The target is the invasion associated locus B family protein from Pluralibacter gergoviae.

Target sequence: MPQWQYVLSALLIAAGTLLTTAQGASHEHWSIAQARERPLQIESWVLDCTGAQQPCQVFQELTRTDTGRRALLVKFVPSGMKKVRMIVGTPLGVNLENGVAFTPDHNLLPTVLPFSGCLHEGCLAEANIDGARAVEGLTSMDIRYLQGQTPVNFSLNLKGLSAALTMAQRHFERHASGTEQ

Starting binder sequence: KKVEIKSKNGKSYYLYEEGIDPKTGAMKYVAVNKDDGSKKTIYITFSELRKMSEEEKLEFVRDRL

The predicted pose of the binder on its target:
């Protein structure tokens, strides 16, 4: 799935952060049915469940306004029971031996992710995390990489991520167990 | 972003993350003593960070305070 599709979908959802919780009856949970029809904007995060044979994805992408090219992608994809794949995308031209450093607001020091490869859109660094609980309670995260010899830093707002990722993970686990309705 | 940390001899510091040092590629931190304002600079390479547990990272910093 091209990353540009979910960026365009986020732009079609007016007013930046939208909560479509009219279907989330007793909890602050988003409806999977809504996310299957179109990507949902949950604070700064996009929940995209529109792929019929794909797990939901939860992501945030930043692009340079002058070129339209990727500055940063952060994506979470359920990958197993209580397992989530975290993907960080950078531009091309990054220092591959360094990797990407990220620091959640509750950690004192960063975790370094090695790059797994590069595509036309940029380079990817990946890790597995212990499900949506790994991001529970986090409000921000710093992400750092070297592009050439230039340090690049982003401070991301994680508000909404835990809720979006919990829904994505529940959907994945129901589908994987054959109990999906 | 700053966090509070104590050295092994009981002095308290604010630890500031300064980001990636472009000359070395290492992560740069500045520790500021809360009592007298003196500063210590700590560099930690990405290779070192990748090899350490969270507990080991904390000890790495405390050893240099």
């Amino acid at each position: 799935m091209p990353q540009w599709q979910y960026v365009l979908s986020a732009l079609l959802i007016a007013a930046g952060t939208l909560l479509t919780t009219a279907q989330g009856a007793s909890h602050e949970h988003w409806s999977i049915a809504q996310a299957r029809e179109r990507p949902l904007q949950i604070e700064s995060w996009v929940l995209d469940c529109t792929g019929a044979q794909q797990p939901c994805q939860v992501f945030q992408e930043l692009t340079r306004t002058d070129t339209g090219r990727r500055a940063l992608l952060v994506k979470f994809v359920p990958s197993g029971m209580k397992k989530v794949r975290m993907i960080v995308g950078t531009p091309l031209g990054v220092n591959l031996e360094n990797g990407v450093a990220f620091t959640p607001d509750h950690n004192l020091l960063p975790t370094v992710l090695p790059f797994s490869g590069c595509l036309h859109e940029g380079c990817l660094a990946e890790a597995n995390i212990d499900g949506a609980r790994a991001v529970e309670g986090l409000t921000s995260m710093d992400i750092r990489y070297l592009q050439g010899q230039t340090p690049v830093n982003f401070s991301l707002n994680l508000k909404g991520l835990s809720a979006a990722l919990t829904m994505a993970q529940r959907h994945f686990e129901r589908h994987a167990s054959g109990t999906e309705q | 972003k700053k966090v509070e940390i104590k050295s092994k001899n009981g002095k308290s510091y604010y630890l500031y993350e300064e980001g990636i040092d472009p000359k070395t590629g290492a992560m740069k931190y500045v520790a500021v003593n809360k009592d007298d304002g003196s500063k210590k600079t700590i560099y930690i390479t990405f290779s070192e960070l990748r090899k350490m547990s969270e507990e080991e990272k904390l000890e790495f910093v405390r050893d240099r305070l």

All structures and binding changes described here are computed predictions, not experimental observations.

The first candidate, V3M+P22A, is predicted to strengthen binding. Methionine in the binder's first strand rests against target Leu108, as valine did, and alanine in a binder loop keeps proline's contact with target Pro151. Nearby, binder Tyr29 gains packing against target Leu108 and a hydrogen bond to its backbone. The binder may be settling into a closer fit, but neither replacement can be credited alone. This candidate becomes the parent sequence.

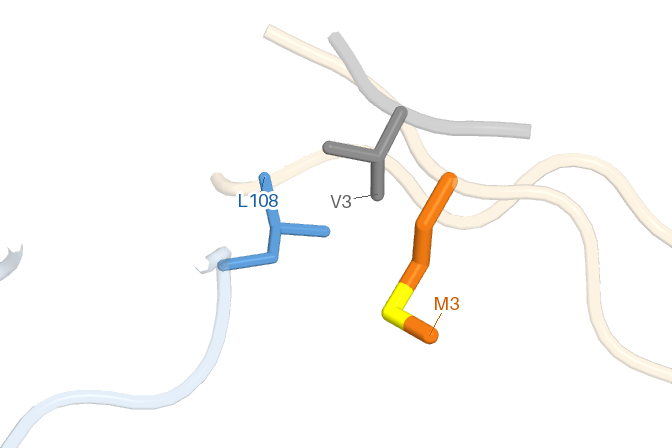
V3M beside target Leu108, with the old side chain in gray, the new one in orange and the target in blue. The close-ups each come from a single predicted structure, whose polar contacts are dashed; the text counts only contacts that most of the models share.

With K57E, the modelled interaction gets much weaker. Lys57, in the binder's second helix, lies against target Leu109 and hydrogen-bonds to the backbone of target Pro110. Glutamate is shorter and cannot donate that bond, which may explain why no reliable bound arrangement emerges. Lysine stays.

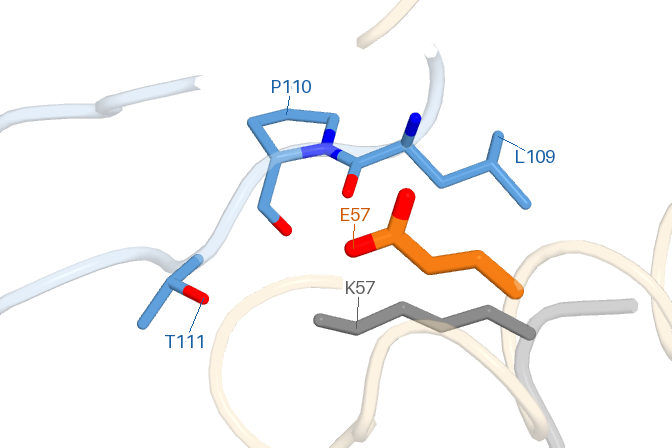
K57E overlaid on the parent's pose, near target Leu109, Pro110 and Thr111.

R50M is predicted to boost binding. Arg50, in the binder's first helix, hydrogen-bonds to the target backbone at Glu97 and Asn98 and touches target Val112 and Pro114. Methionine gives up the hydrogen bonds, keeps the nonpolar contacts and also packs against Asn98. A flexible hydrophobic chain probably suits this patch because it covers the surface without the cost of partly burying a charge. The replacement joins the parent sequence.

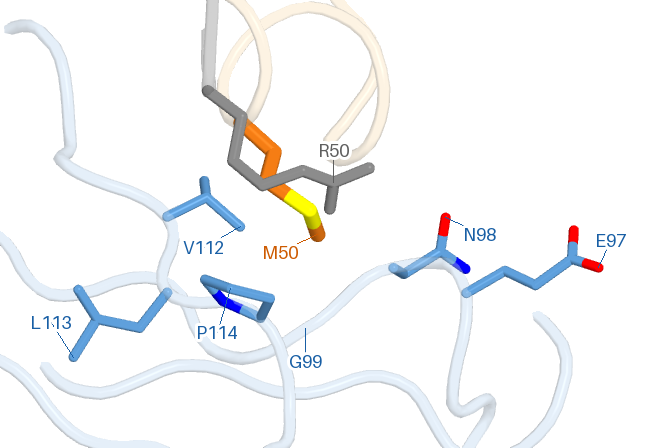
R50M among target Glu97, Asn98, Val112 and Pro114.

The K57Y candidate scores far below the parent sequence. The binder can no longer be placed with confidence, so there are no new contacts to inspect. Tyrosine can donate a hydrogen bond, but its rigid ring presumably cannot follow lysine's path past target Leu109 to the Pro110 backbone. It is discarded.

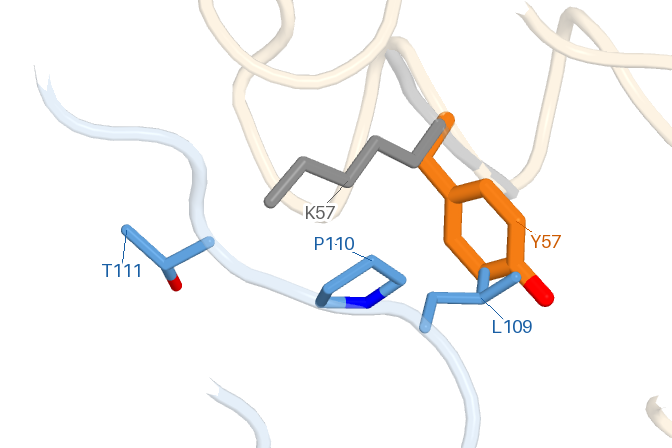
K57Y superimposed on the parent's pose, with target Leu109, Pro110 and Thr111.

Y29W is predicted to weaken binding greatly. Tyr29, in the binder's third strand, sits against target Leu108 and Leu109 and hydrogen-bonds to the Leu108 backbone. Tryptophan yields no dependable complex. Although also aromatic, it is bulkier and lacks the hydroxyl, so it may spoil both the fit and the bond. Tyrosine is retained.

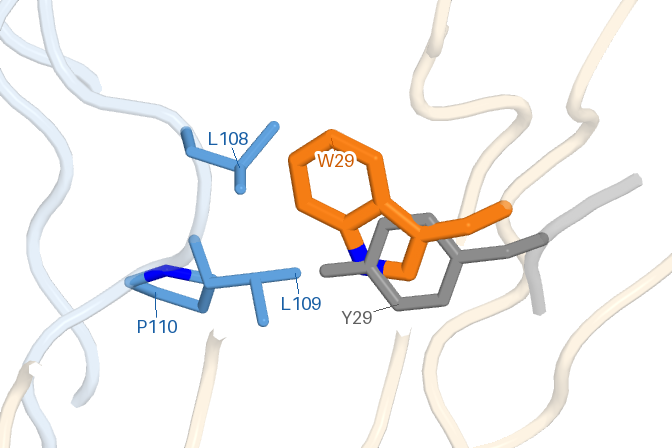
Y29W next to target Leu108, Leu109 and Pro110.

K1R leaves predicted binding about the same. Lys1, at the binder's amino terminus, hydrogen-bonds to the target backbone at Pro104, Asp105 and Asn107 and leans on target Leu108, whereas arginine only grazes that leucine. Exposed hydrogen bonds from a mobile chain end may be worth little, since water offers similar partners. The parent sequence is unchanged.

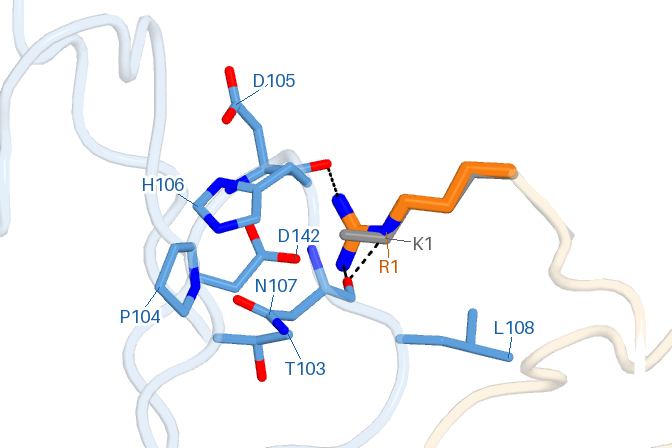
K1R near target Pro104, Asp105, Asn107 and Leu108.

A22M makes the modelled interaction far weaker. The binder's loop residue Ala22 only brushes target Gln149, yet with methionine no convincing binding position is found. The sparse contact does not explain this. Since proline and alanine are both accommodated, the loop may need a compact residue here. Alanine remains.

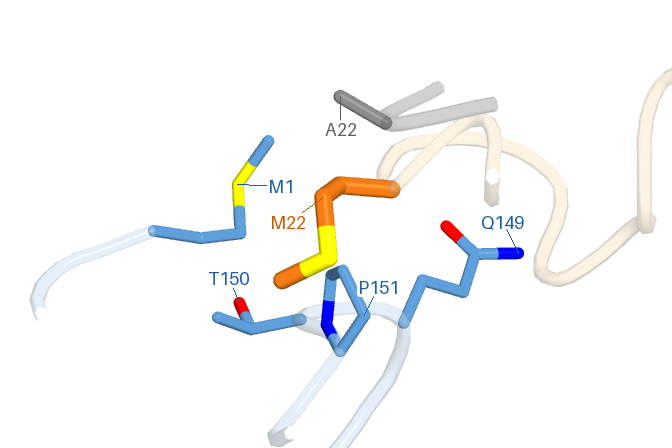
A22M laid over the parent's pose, beside target Gln149, Thr150 and Pro151.

M50F is predicted to diminish binding sharply. From the binder's first helix, phenylalanine still reaches target Val112 and Pro114 but loses methionine's contact with target Asn98. That small difference hardly accounts for so large a drop. One possibility is that a rigid ring fits poorly where the flexible chains of methionine and arginine can adapt. The parent sequence keeps methionine.

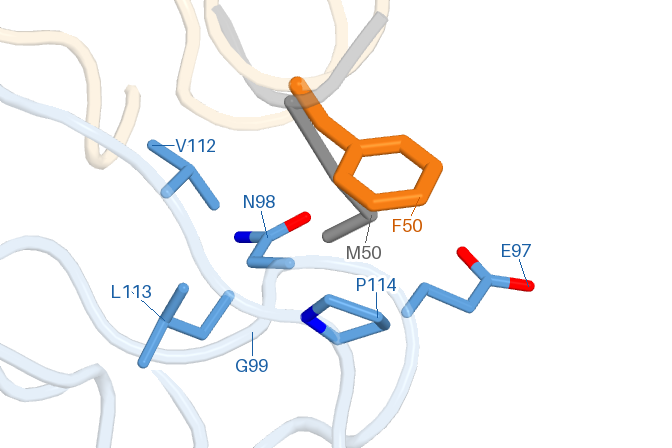
M50F with target Glu97, Asn98, Val112 and Pro114.

I44W scores below the parent sequence. Ile44, in the binder's fourth strand, scarcely reaches target Leu109, while tryptophan packs against it. Meanwhile, binder Met50 loses contact with target Asn98, and binder Glu54 loses a hydrogen bond to target Thr111. The large ring may nudge the neighboring helices, though those losses need not be the cause. An added contact does not guarantee a gain, and the replacement is dropped.

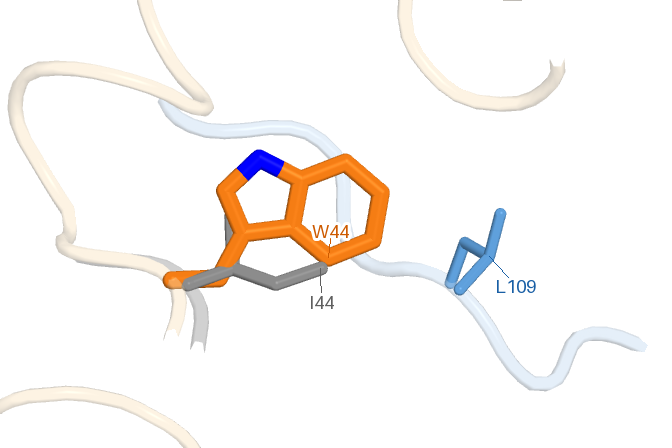
I44W alongside target Leu109.

L49M is predicted to diminish binding greatly. Leu49, in the binder's first helix, nestles against target Pro110 and Val112, but with methionine the binder has no well-defined position on the target. Both side chains are nonpolar and similar in volume, so shape is the likelier explanation: branched leucine may fit this spot more closely than a longer, unbranched chain. What suits binder position 50 need not suit its neighbor, and leucine is kept.

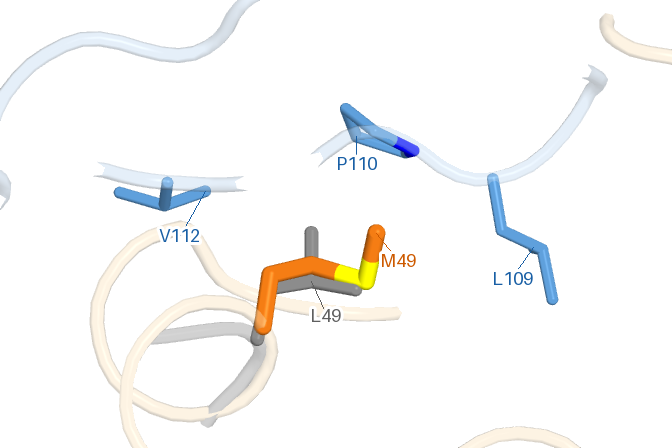
L49M overlaid on the parent's pose, near target Leu109, Pro110 and Val112.

With E17D, the modelled interaction is essentially unchanged. The shorter acid in the binder's second strand preserves the salt bridge to target Arg144 and adds contact with target Leu108, but sits near the like charge of target Asp142. These effects may cancel. The helix contacts lost with I44W disappear here too, suggesting that they are not decisive by themselves. Glutamate stays.

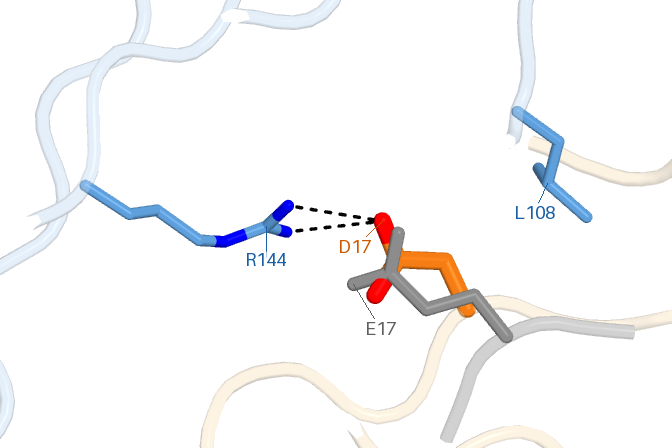
E17D beside target Leu108 and Arg144.

The M50R+K57R candidate scores far below the parent sequence. No trustworthy complex emerges to replace the one in which binder Met50 covers target Val112 and Pro114 and binder Lys57 reaches the target's Pro110 backbone. Arginine at binder position 50 allowed a defined interface earlier, so suspicion falls on position 57, where positive charge alone may not suffice. The pair does not isolate that effect, and neither replacement is kept.

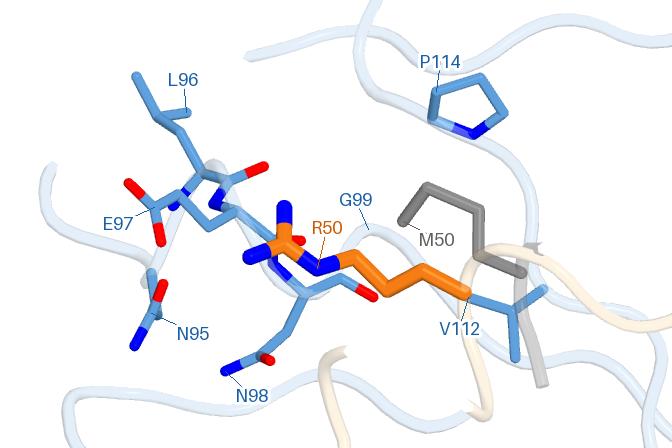
M50R superimposed on the parent's pose, with target Glu97, Asn98, Val112 and Pro114.

F46W has little effect on predicted binding. Phe46, in the binder's first helix, already touches target Asn98, Ala101, Val112, Arg144 and Leu146. Tryptophan extends that reach to target Gly99, Val100 and Tyr145, while binder Ile20 loses contact with target Arg144 and binder Lys1 loses some hydrogen bonds. The site seems to have room for either aromatic ring without rewarding the larger one. Phenylalanine is retained.

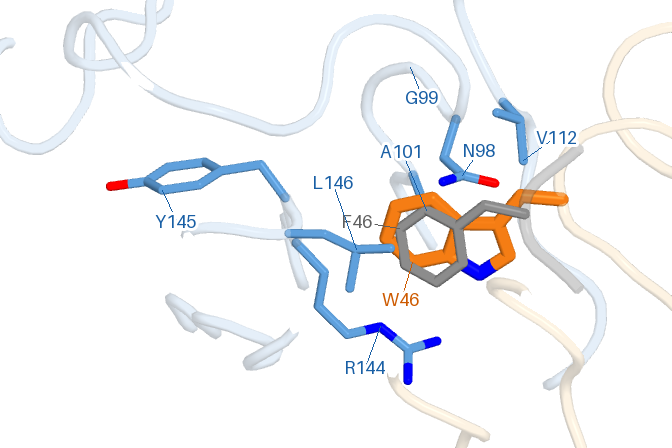
F46W amid target Asn98, Ala101, Val112, Arg144, Tyr145 and Leu146.

With M27F, the modelled interaction gets stronger. Met27, in the binder's third strand, lies against target Pro110 and Arg144. Phenylalanine holds those contacts and adds target Ala101, while binder Phe46 now reaches target Tyr145. A flat ring probably fills this space more completely, and aromatic faces often pair well with proline and arginine. This candidate becomes the parent sequence.

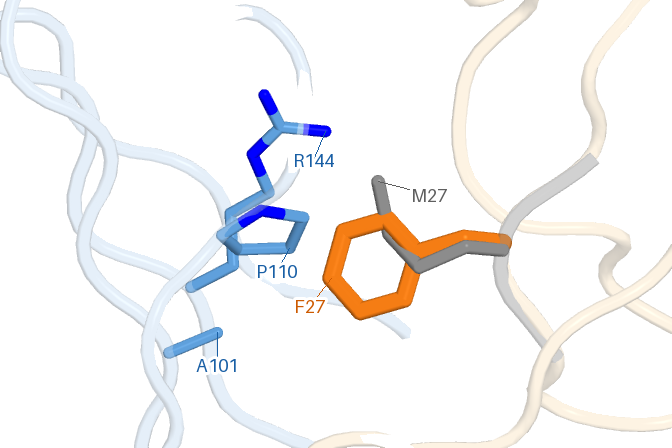
M27F beside target Ala101, Pro110 and Arg144.

S47K scores about level with the parent sequence. Ser47, in the binder's first helix, makes only glancing contact with target Glu97 and Asn98. Lysine reaches far enough to lie against Glu97, but this peripheral contact appears to add little. Serine stays.

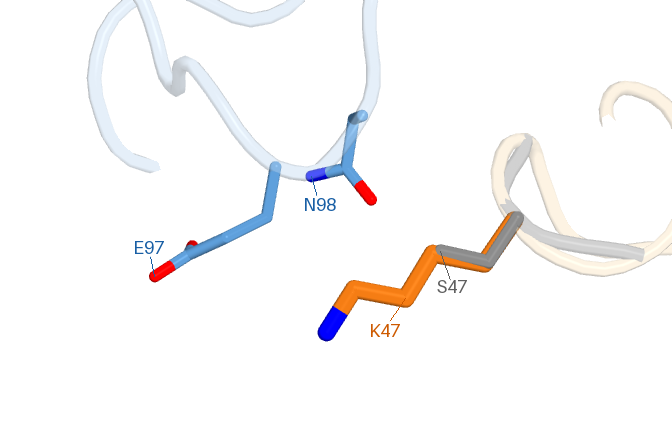
S47K near target Glu97 and Asn98.

F27L is predicted to weaken binding. Leucine in the binder's third strand keeps target Pro110 but loses the ring's contacts with target Ala101 and Arg144. Binder Ile20 also parts from Arg144, and binder Phe46 from target Tyr145. Taken with the methionine result, this suggests that reach and shape matter here beyond simple hydrophobicity. Phenylalanine remains in the parent sequence.

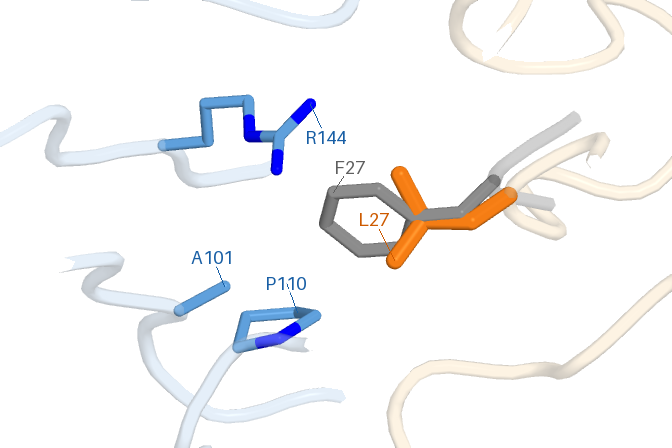
F27L with target Ala101, Pro110 and Arg144.

K2S makes no appreciable difference to the modelled interaction. Neither lysine nor serine at this position near the binder's amino terminus holds a lasting contact with the target, which fits the neutral outcome. The replacement is not carried forward.

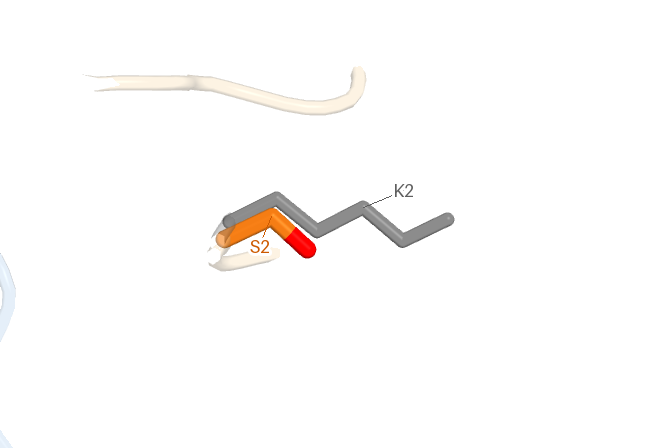
K2S in the binder, with no target residue close enough to be drawn.

K1R+S47K leaves predicted binding roughly where it was. At the binder's terminus, arginine again gives up lysine's hydrogen bonds to the target backbone and only skims target Leu108. Binder Lys47 this time forms a salt bridge with target Glu97. Each replacement was also neutral alone, so the simplest reading is that both sets of polar contacts contribute little. Neither is adopted.

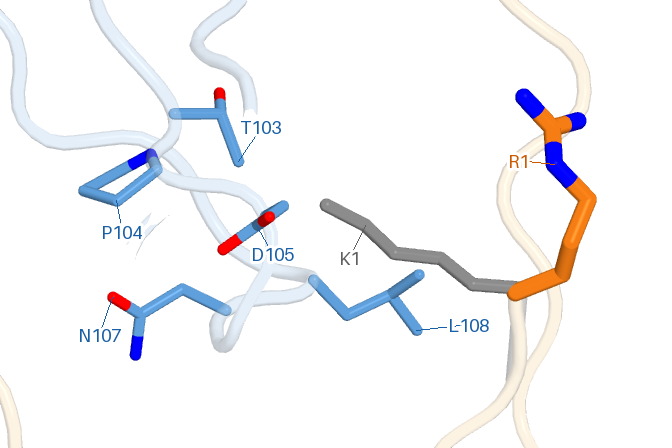
K1R near target Thr103, Pro104, Asp105, Asn107 and Leu108.

The best design carries V3M+P22A+M27F+R50M and scores far above the starting binder, with a confidently predicted interface. Its sequence is: KKMEIKSKNGKSYYLYEEGIDAKTGAFKYVAVNKDDGSKKTIYITFSELMKMSEEEKLEFVRDRL

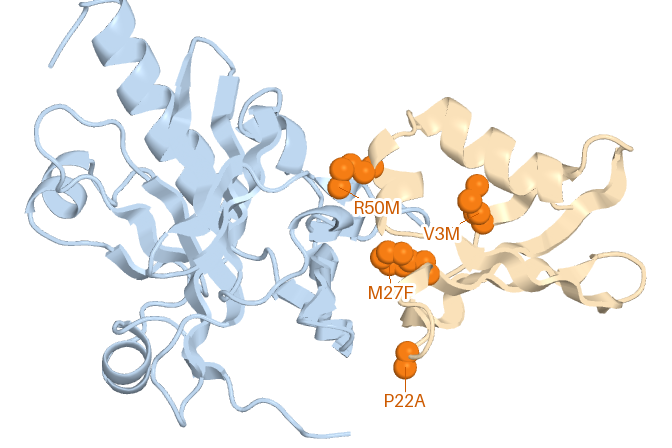
The whole final complex, with the target in pale blue, the binder in pale orange and the side chains that differ from the start as orange spheres.

The predictions favor a binder that covers the target's nonpolar stretch of Leu108, Leu109, Pro110, Val112 and Pro114 and reaches across to its Ala101 and Arg144. On the binder, that means phenylalanine at 27, phenylalanine or tryptophan at 46, leucine at 49 and flexible methionine at 50. Binder Tyr29 and Lys57 combine packing with hydrogen bonds to the target backbone and are best preserved. Either acid at binder position 17 can pair with target Arg144.

The predictions argue against a long side chain at binder position 22, leucine at 27, tryptophan at 29 or 44, methionine at 49, phenylalanine at 50 and the substitutes tried for Lys57. Polar replacements at binder positions 1, 2 and 47 change little, so the modelled gains appear to depend mainly on side-chain shape against the target's nonpolar surface.